Researcher: The target is a DUF736 domain-containing protein: MSTIGTFIRAGDIYTGTLLTLTLNVTVNIVPTDRNSDQGPDYRIYWGSVDCGAAWKRTNEAGRECLSVKIDDPAFPHPIYASLYPDDEPGLFNLVWKRPKG

The starting binder is a nanobody: QVQLQESGGGLVQPGGSLRLSCAASGFTEPLLFMGWVRQAPGEGREWVSAIIESDGSAYYADSVKGRFTIARDNVKNTLYLLMDSLKSDDTAVYYCARITVDYARGLKIYKYWGQGTQVTVSS

Folding the sequences together gives this model.
Amino acid sequence: MSTIGTFIRAGDIYTGTLLTLTLNVTVNIVPTDRNSDQGPDYRIYWGSVDCGAAWKRTNEAGRECLSVKIDDPAFPHPIYASLYPDDEPGLFNLVWKRPKG
Amino acid sequence: QVQLQESGGGLVQPGGSLRLSCAASGFTEPLLFMGWVRQAPGEGREWVSAIIESDGSAYYADSVKGRFTIARDNVKNTLYLLMDSLKSDDTAVYYCARITVDYARGLKIYKYWGQGTQVTVSS
């Protein structure tokens, strides 16, 4: 398990940094138009570039979180991660795990 | 010895203005973002503004957008919050906050807080 991002929340938007050995970029997780039940709950932007989506979910421990998908042509595979609340109110951690295989 | 020292709080009438300052010293870890968090009596802490280090962009909570301006002075290593059109709802202790990362410990995140400065908006 690795923390690959740290975010703050204002209203319904999450803003933070996607941080790995090769990435250090600002990412915004922005609510979608709520006219449809079938799409993601959020779109994800690197600056002005749409690079992903997120869905509200409850994890196995019963905690609410976001399932996050981020993709870019430079990635060998999409990043799938979970956004969890930090102990500090208003902070969130993006947590990633290497898929088994 | 890391330190964050806030100043500039005080008593002001509704519609008034204040400038908060936060002097930072002793930090050697790379910065992720820094900003201002406030706590009203009997309430939880809330972020009101932050600067994201990776692109320098500023973020504001909806409750202060258009009234508050965050700014930094890298020469003085000082963070500012310019507060205009103050309302009674802005009464709180304002804390300077820094979020840093330690690459040597697997990108471990550290959270730092100042002592706080009181802002009181009262007629």
């Amino acid at each position: 398990m690795s923390t690959i991002g740290t975010f703050i929340r204002a209203g319904d938007i999450y803003t933070g940094t996607l941080l790995t050995l090769t990435l250090n970029v600002t990412v915004n997780i922005v609510p979608t138009d709520r006219n449809s039940d079938q799409g993601p709950d959020y779109r994800i932007y690197w600056g002005s570039v749409d690079c992903g989506a997120a869905w509200k979910r409850t994890n196995e421990a019963g905690r609410e979180c976001l399932s996050v998908k981020i993709d870019d042509p430079a990635f060998p595979h999409p990043i799938y991660a979970s956004l969890y609340p930090d102990d500090e109110p208003g902070l969130f951690n993006l947590v990633w795990k290497r898929p088994k295989g | 010895q890391v330190q964050l020292q806030e100043s500039g709080g005080g008593l002001v009438q509704p519609g008034g203005s204040l400038r908060l300052s936060c002097a930072a010293s002793g930090f050697t870890e790379p910065l992720l973002f820094m900003g201002w968090v406030r706590q009203a009596p009997g309430e939880g802490r809330e972020w009101v503004s932050a600067i994201i280090e990776s692109d320098g962009s500023a973020y504001y909570a909806d409750s202060v957008k258009g009234r508050f301006t965050i700014a930094r002075d890298n020469v003085k290593n000082t963070l500012y919050l310019l507060m205009d059109s103050l309302k009674s709802d802005d009464t709180a202790v304002y804390y300077c906050a820094r979020i840093t990362v330690d690459y040597a410990r697997g990108l471990k995140i550290y959270k730092y807080w100042g002592q706080g400065t009181q802002v009181t908006v009262s007629s």

How does it sit?

Modeller: The structures and binding outcomes here are all computed predictions, not measurements. Numbering runs sequentially along each chain, without an antibody scheme. In CDR1, binder F33 rests on target T6, I8 and L91, while CDR2 meets the target strand carrying T26. Binder L32, V101 and L107 gather around target L19. Binder K111 and R45 form salt bridges with target loop residues D86 and E88, respectively.

Researcher: The first round is F33E, I52V and Y59N. F33 covers target T6, I8 and L91, I52 meets target T26, and Y59 grazes target A10 and T15. What happens?

Modeller: It is a large predicted loss, with no reliable pose. Placing a charge against nonpolar side chains may be costly, though the edits cannot be separated.

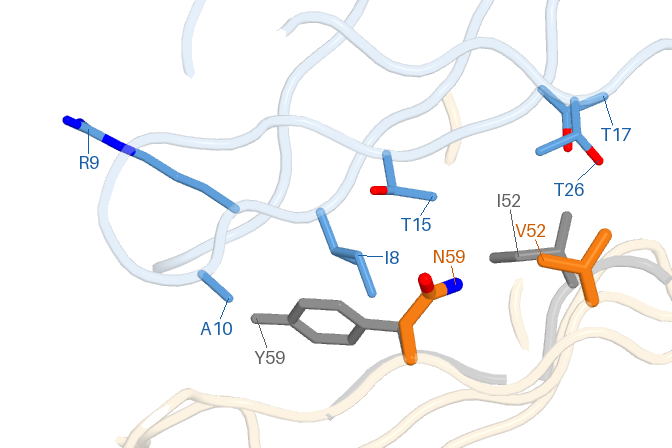
Y59N and I52V laid onto the earlier pose, with old side chains gray, new ones orange, and target residues including A10, T15 and T26 blue. In every panel, a dashed line is a polar contact in that particular model; the discussion ignores those that don't recur across predictions.

Researcher: What about F33M at that same patch, with D55Y, where D55 hydrogen-bonds to target T26?

Modeller: That scores below the start, and its placement is uncertain. Giving up the flat ring or the aspartate's hydrogen bond could be responsible.

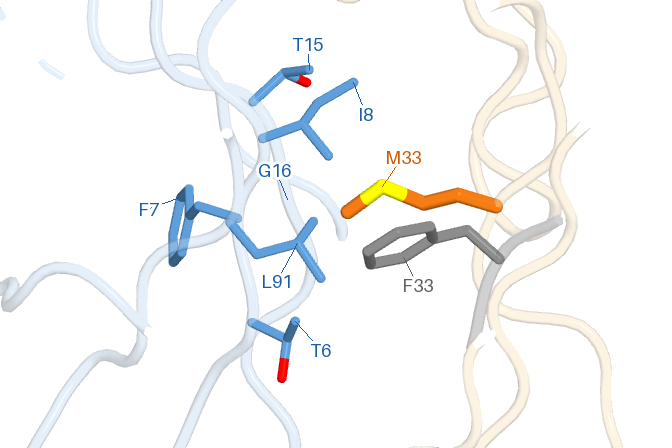
F33M beside target T6, I8 and L91.

Researcher: And F33Y with K111N? Both old residues touch target L91, and K111 pairs with target D86.

Modeller: Computed binding goes down sharply, leaving no dependable pose. Asparagine cannot make a salt bridge, a plausible cause, but this pair does not isolate it.

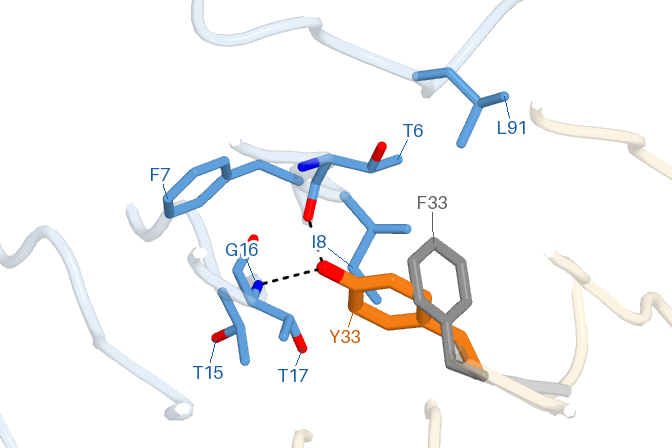
F33Y near target T6, I8, T17 and L91.

Researcher: Next are F33L, again over target I8, and S54W. S54 hydrogen-bonds to the backbone and side chain of target T26.

Modeller: This is a much poorer predicted binder, without a clear pose. Tryptophan may be too bulky for the serine's close polar contact.

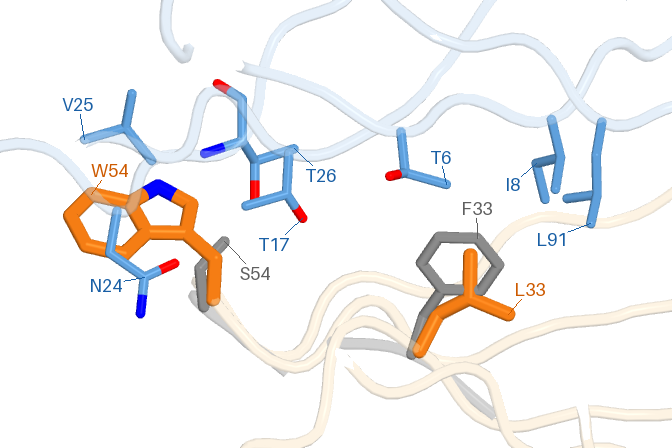
S54W and F33L laid onto the earlier pose, by target I8, V25 and T26.

Researcher: How do I52N and I109K fare? I52 lies against target T26, and I109 just reaches target T6.

Modeller: They give a predicted loss. The pose is unresolved, but both edits make a nonpolar side chain polar, which may weaken packing.

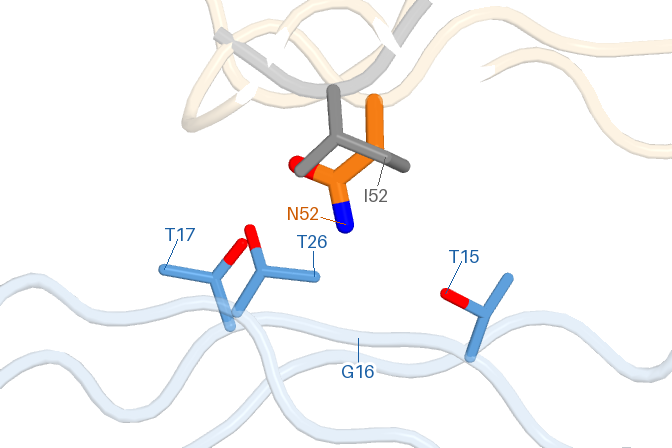
I52N beside target T15, G16 and T26.

Researcher: Suppose I109, near target T6, takes the edit I109L, along with V101F, where V101 touches target L19?

Modeller: Computed binding is essentially unchanged, so the start remains the best design so far. F101 keeps target L19 and L109 settles against target T6, but binder L32 loses target L19. These shifts may cancel out.

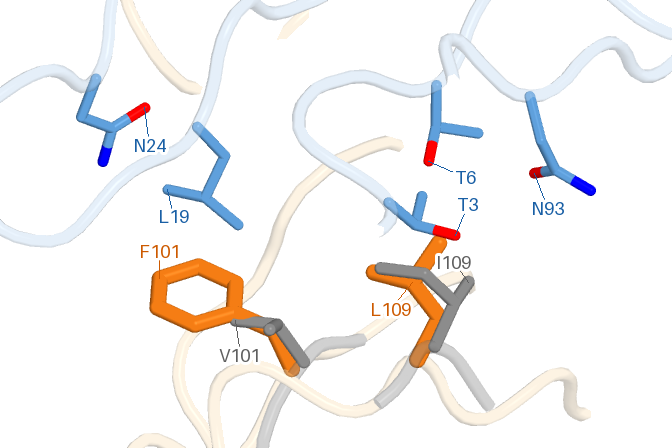
I109L and V101F with target T6 and L19.

Researcher: What of L107F and K111E? L107 contacts target L19 and T20, while K111 bridges to target D86.

Modeller: The variant scores far below the start and cannot be placed reliably. Glutamate might repel target D86, though the larger ring could also interfere.

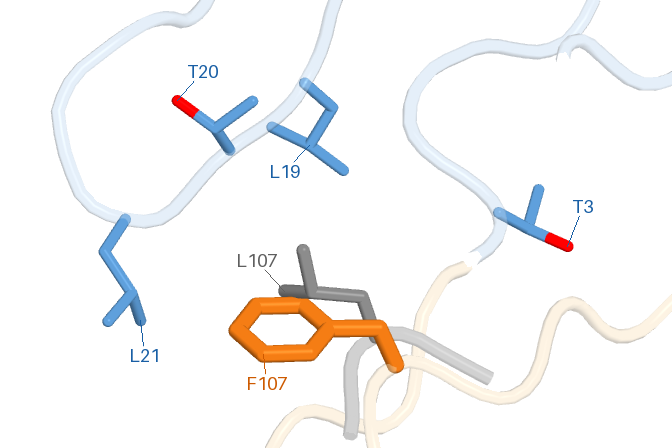
L107F laid onto the earlier pose, near target L19, T20 and L21.

Researcher: And I99Q with L107N? I99 brushes target T6 and L91, and L107 leans on target L19 and T20.

Modeller: That is inferior by the score, with no trustworthy pose. Amides probably suit these leucine-bearing surfaces less well than hydrocarbon does.

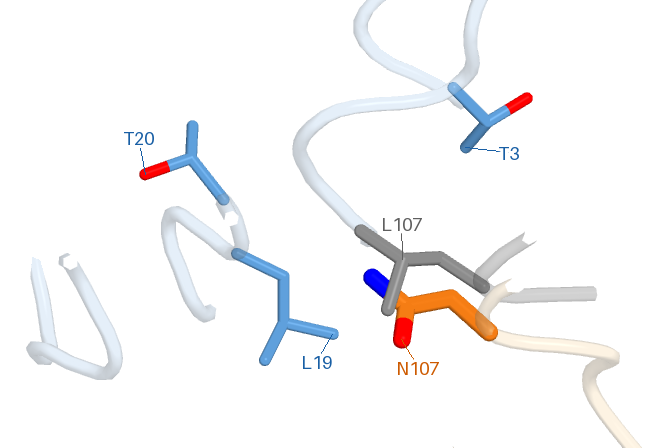
L107N beside target T3, L19 and T20.

Researcher: This round pairs S54D with Y59W. S54 bonds to target T26, while Y59 skims target A10 and T15.

Modeller: Computed binding goes down. No firm pose emerges, so contacts cannot tell us whether the added charge or the added bulk matters.

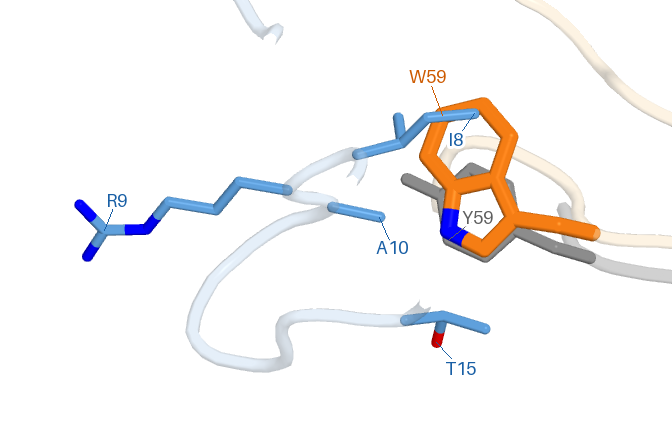
Y59W near target I8, A10 and T15.

Researcher: What about L32I and I52F, whose old side chains touch target L19 and T26, respectively?

Modeller: They bring a predicted gain, making this the best design so far. I32 keeps target L19 and adds T17, while F52 spans target I8, T15, G16 and T26. Broader coverage of the strands probably outweighs binder D55 no longer packing against target T26.

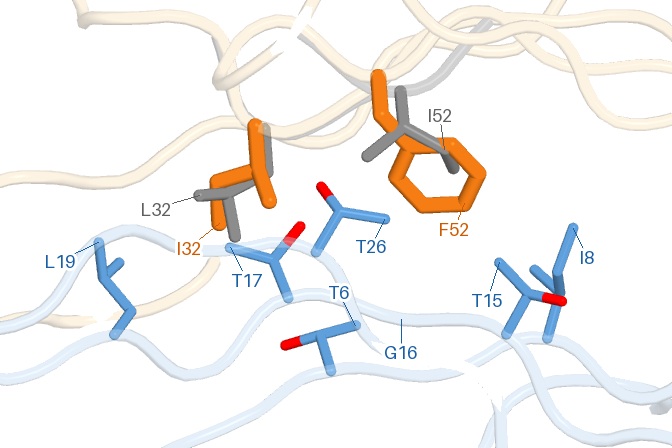
I52F and L32I with target I8, T15, G16, T17, L19 and T26.

Researcher: On that design, what do S54D and K111N do? S54 still bonds to target T26, and K111 to target D86.

Modeller: The predicted loss is large. D54 keeps the bond to the backbone of target T26 but loses the one to its side chain, and N111 hardly reaches target D86. Both missing polar links may contribute.

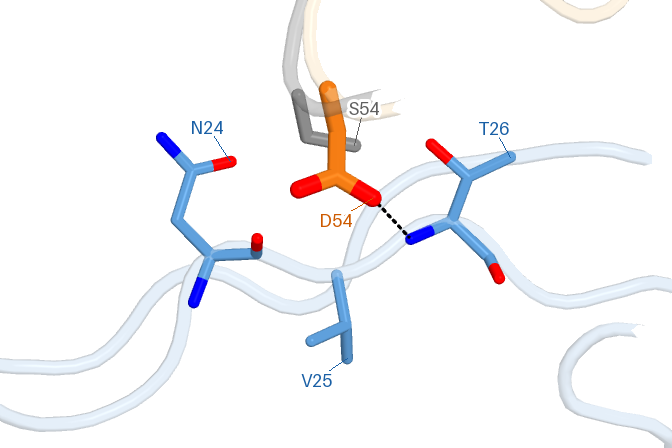
S54D beside target N24, V25 and T26.

Researcher: Next come F33Y, S57R and Y103R. F33 now rests on target T6 and I8, S57 grazes target T26, and Y103 grazes target L19 and N24.

Modeller: This scores above the best design so far, and all three edits carry forward. Y33 hydrogen-bonds to target T6 and packs against T6, I8 and L91. Neither arginine makes a firm contact. Elsewhere, binder W47 bonds to the backbone of target G90, while binder Y59 leaves target I8 and A10. Adding a hydroxyl while keeping the ring may help, which suggests K111N was the trouble when paired with F33Y earlier.

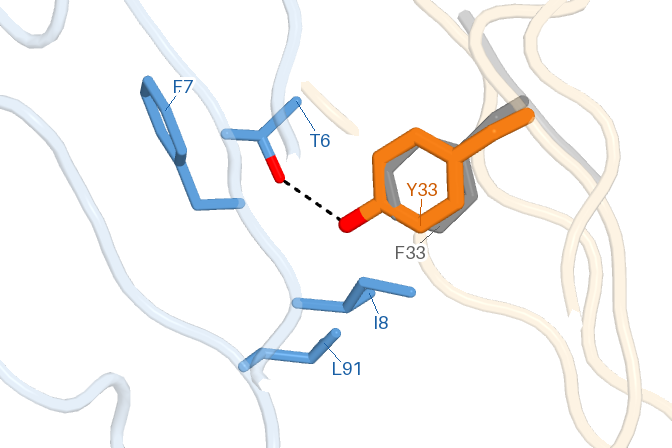
F33Y with target T6, I8 and L91.

Researcher: How about I99N and K111G? I99 only brushes target T6, while K111 holds target D86 and L91.

Modeller: Computed binding goes down steeply. The binder adopts a different pose, with N99 against target I8 and G111 making no lasting contact. Removing the lysine may release an anchor.

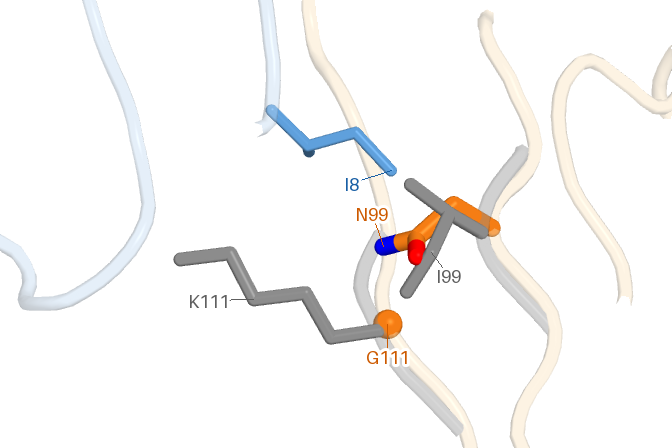
K111G and I99N near target I8, with the old binder laid onto the new pose.

Researcher: And S54K with R57K? S54 touches target N24 and V25 and bonds to target T26, whereas R57 has no stable partner.

Modeller: That is far inferior by the score. K54 touches target N24 but loses the hydrogen bonds, and K57 stays unengaged. The serine's removal is the likelier cause.

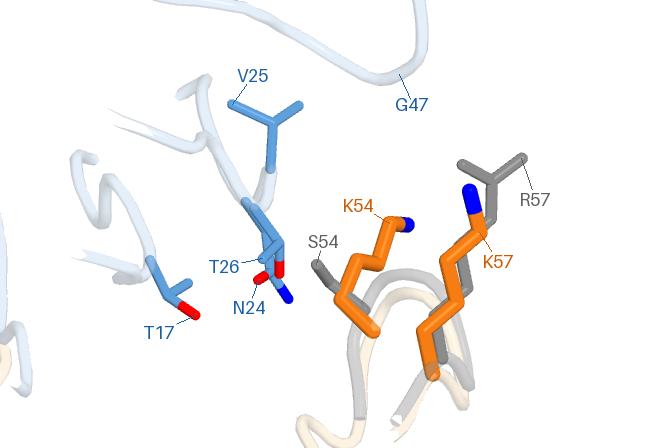
S54K and R57K near target N24, V25 and T26.

Researcher: What follows from Y59I and I99L? Y59 now lies on target T15, T26 and N28, and I99 skims target T6.

Modeller: The result is a better predicted binder and becomes the best design so far. I59 fits against target I8 and T15, while L99 makes only glancing contact. Binder R57 gains a hydrogen bond to target N28, though binder W47 loses its bond to target G90. The smaller residue at 59 may leave room for the arginine.

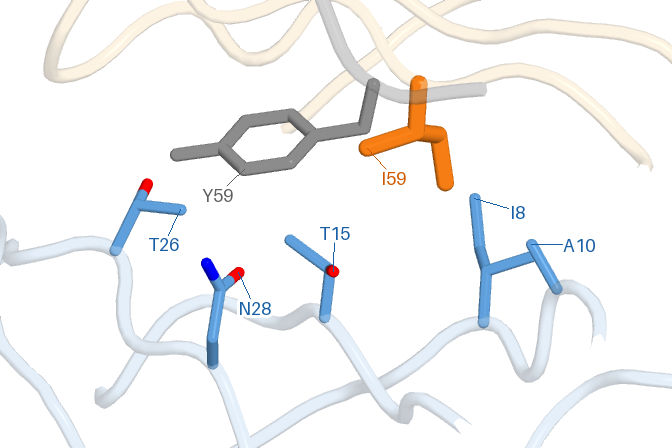
Y59I beside target I8, T15, T26 and N28.

Researcher: Consider Y33H, A50V and D55L. Y33 bonds to target T6 and covers I8 and L91, A50 grazes target I8, and D55 touches target T26.

Modeller: Together they give a large predicted loss. V50 and L55 pack against target I8 and T26, respectively, but H33 scarcely reaches the target and binder R57 loses its hydrogen bond. The added hydrocarbon apparently cannot compensate.

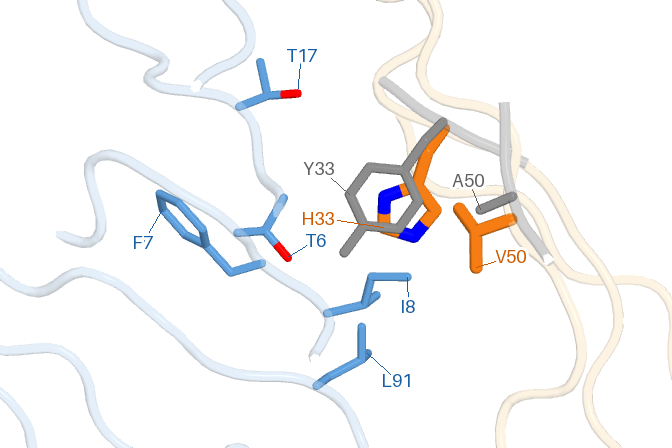
Y33H and A50V with target T6, I8 and L91.

Researcher: What about F52Y, R57S and K111P? F52 spans target I8, T15, G16 and T26, R57 bonds to target N28, and K111 pairs with target D86.

Modeller: It scores far below the best design so far, with no credible pose. Proline cannot keep the salt bridge and may distort the backbone, although the other edits could share the blame.

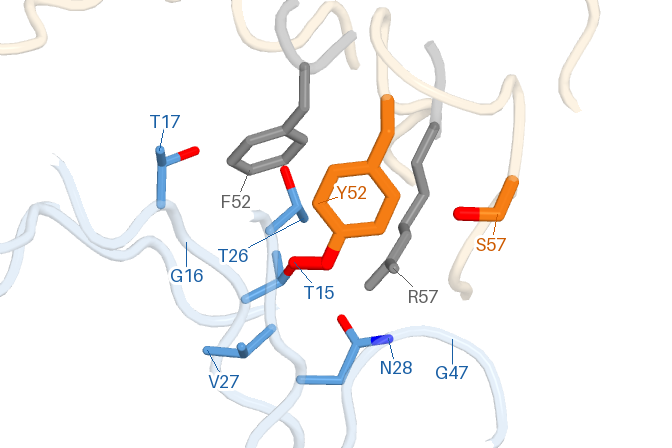
F52Y and R57S near target T15, G16, T26 and N28.

Researcher: And I32Q, Y33M and R57L? I32 touches target T6, T17 and L19, Y33 covers target T6, I8 and L91, and R57 bonds to target N28.

Modeller: Computed binding goes down. Q32 retains only target T17, M33 only target I8, and L57 cannot make the hydrogen bond. Binder R103 also loses a bond to the backbone of target T20. This general thinning of the interface probably explains the result.

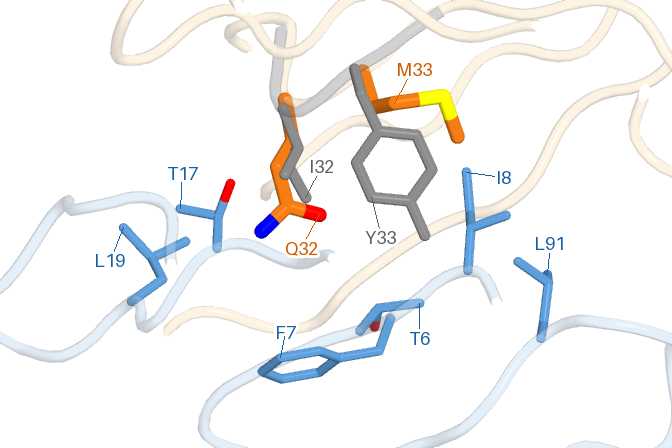
Y33M and I32Q with target T6, I8, T17 and L19.

Researcher: Which design comes out best overall?

Modeller: The one carrying L32I, F33Y, I52F, S57R, Y59I, I99L and Y103R. It scores far above the start, and its interface is predicted with confidence. Its sequence is: QVQLQESGGGLVQPGGSLRLSCAASGFTEPLIYMGWVRQAPGEGREWVSAIFESDGRAIYADSVKGRFTIARDNVKNTLYLLMDSLKSDDTAVYYCARLTVDRARGLKIYKYWGQGTQVTVSS

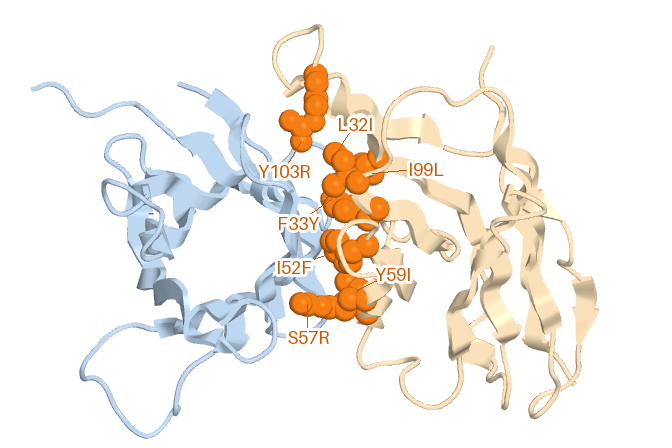
The whole final complex, with the target pale blue, the binder pale orange, and side chains that differ from the start as orange spheres.

Researcher: So what does this target want from a binder?

Modeller: The predictions favor broad packing across its strands, with tyrosine at binder position 33, phenylalanine at 52 and isoleucines at 32 and 59, plus nonpolar CDR3 residues around target L19 and T20. Polar links surround that packing: binder S54 with target T26, binder R57 with target N28, and binder K111 and R45 with target D86 and E88. The binder's framework tryptophans, W47 and W113, lie against the same acidic loop.

Because edits came in groups, individual credit remains an inference. Still, every variant replacing binder S54 or K111 scores lower, as does every one with neither phenylalanine nor tyrosine at 33. The predictions favor keeping that small hydroxyl, that positive charge and that ring, and avoiding polar replacements at binder positions 32, 52, 99, 107 and 109.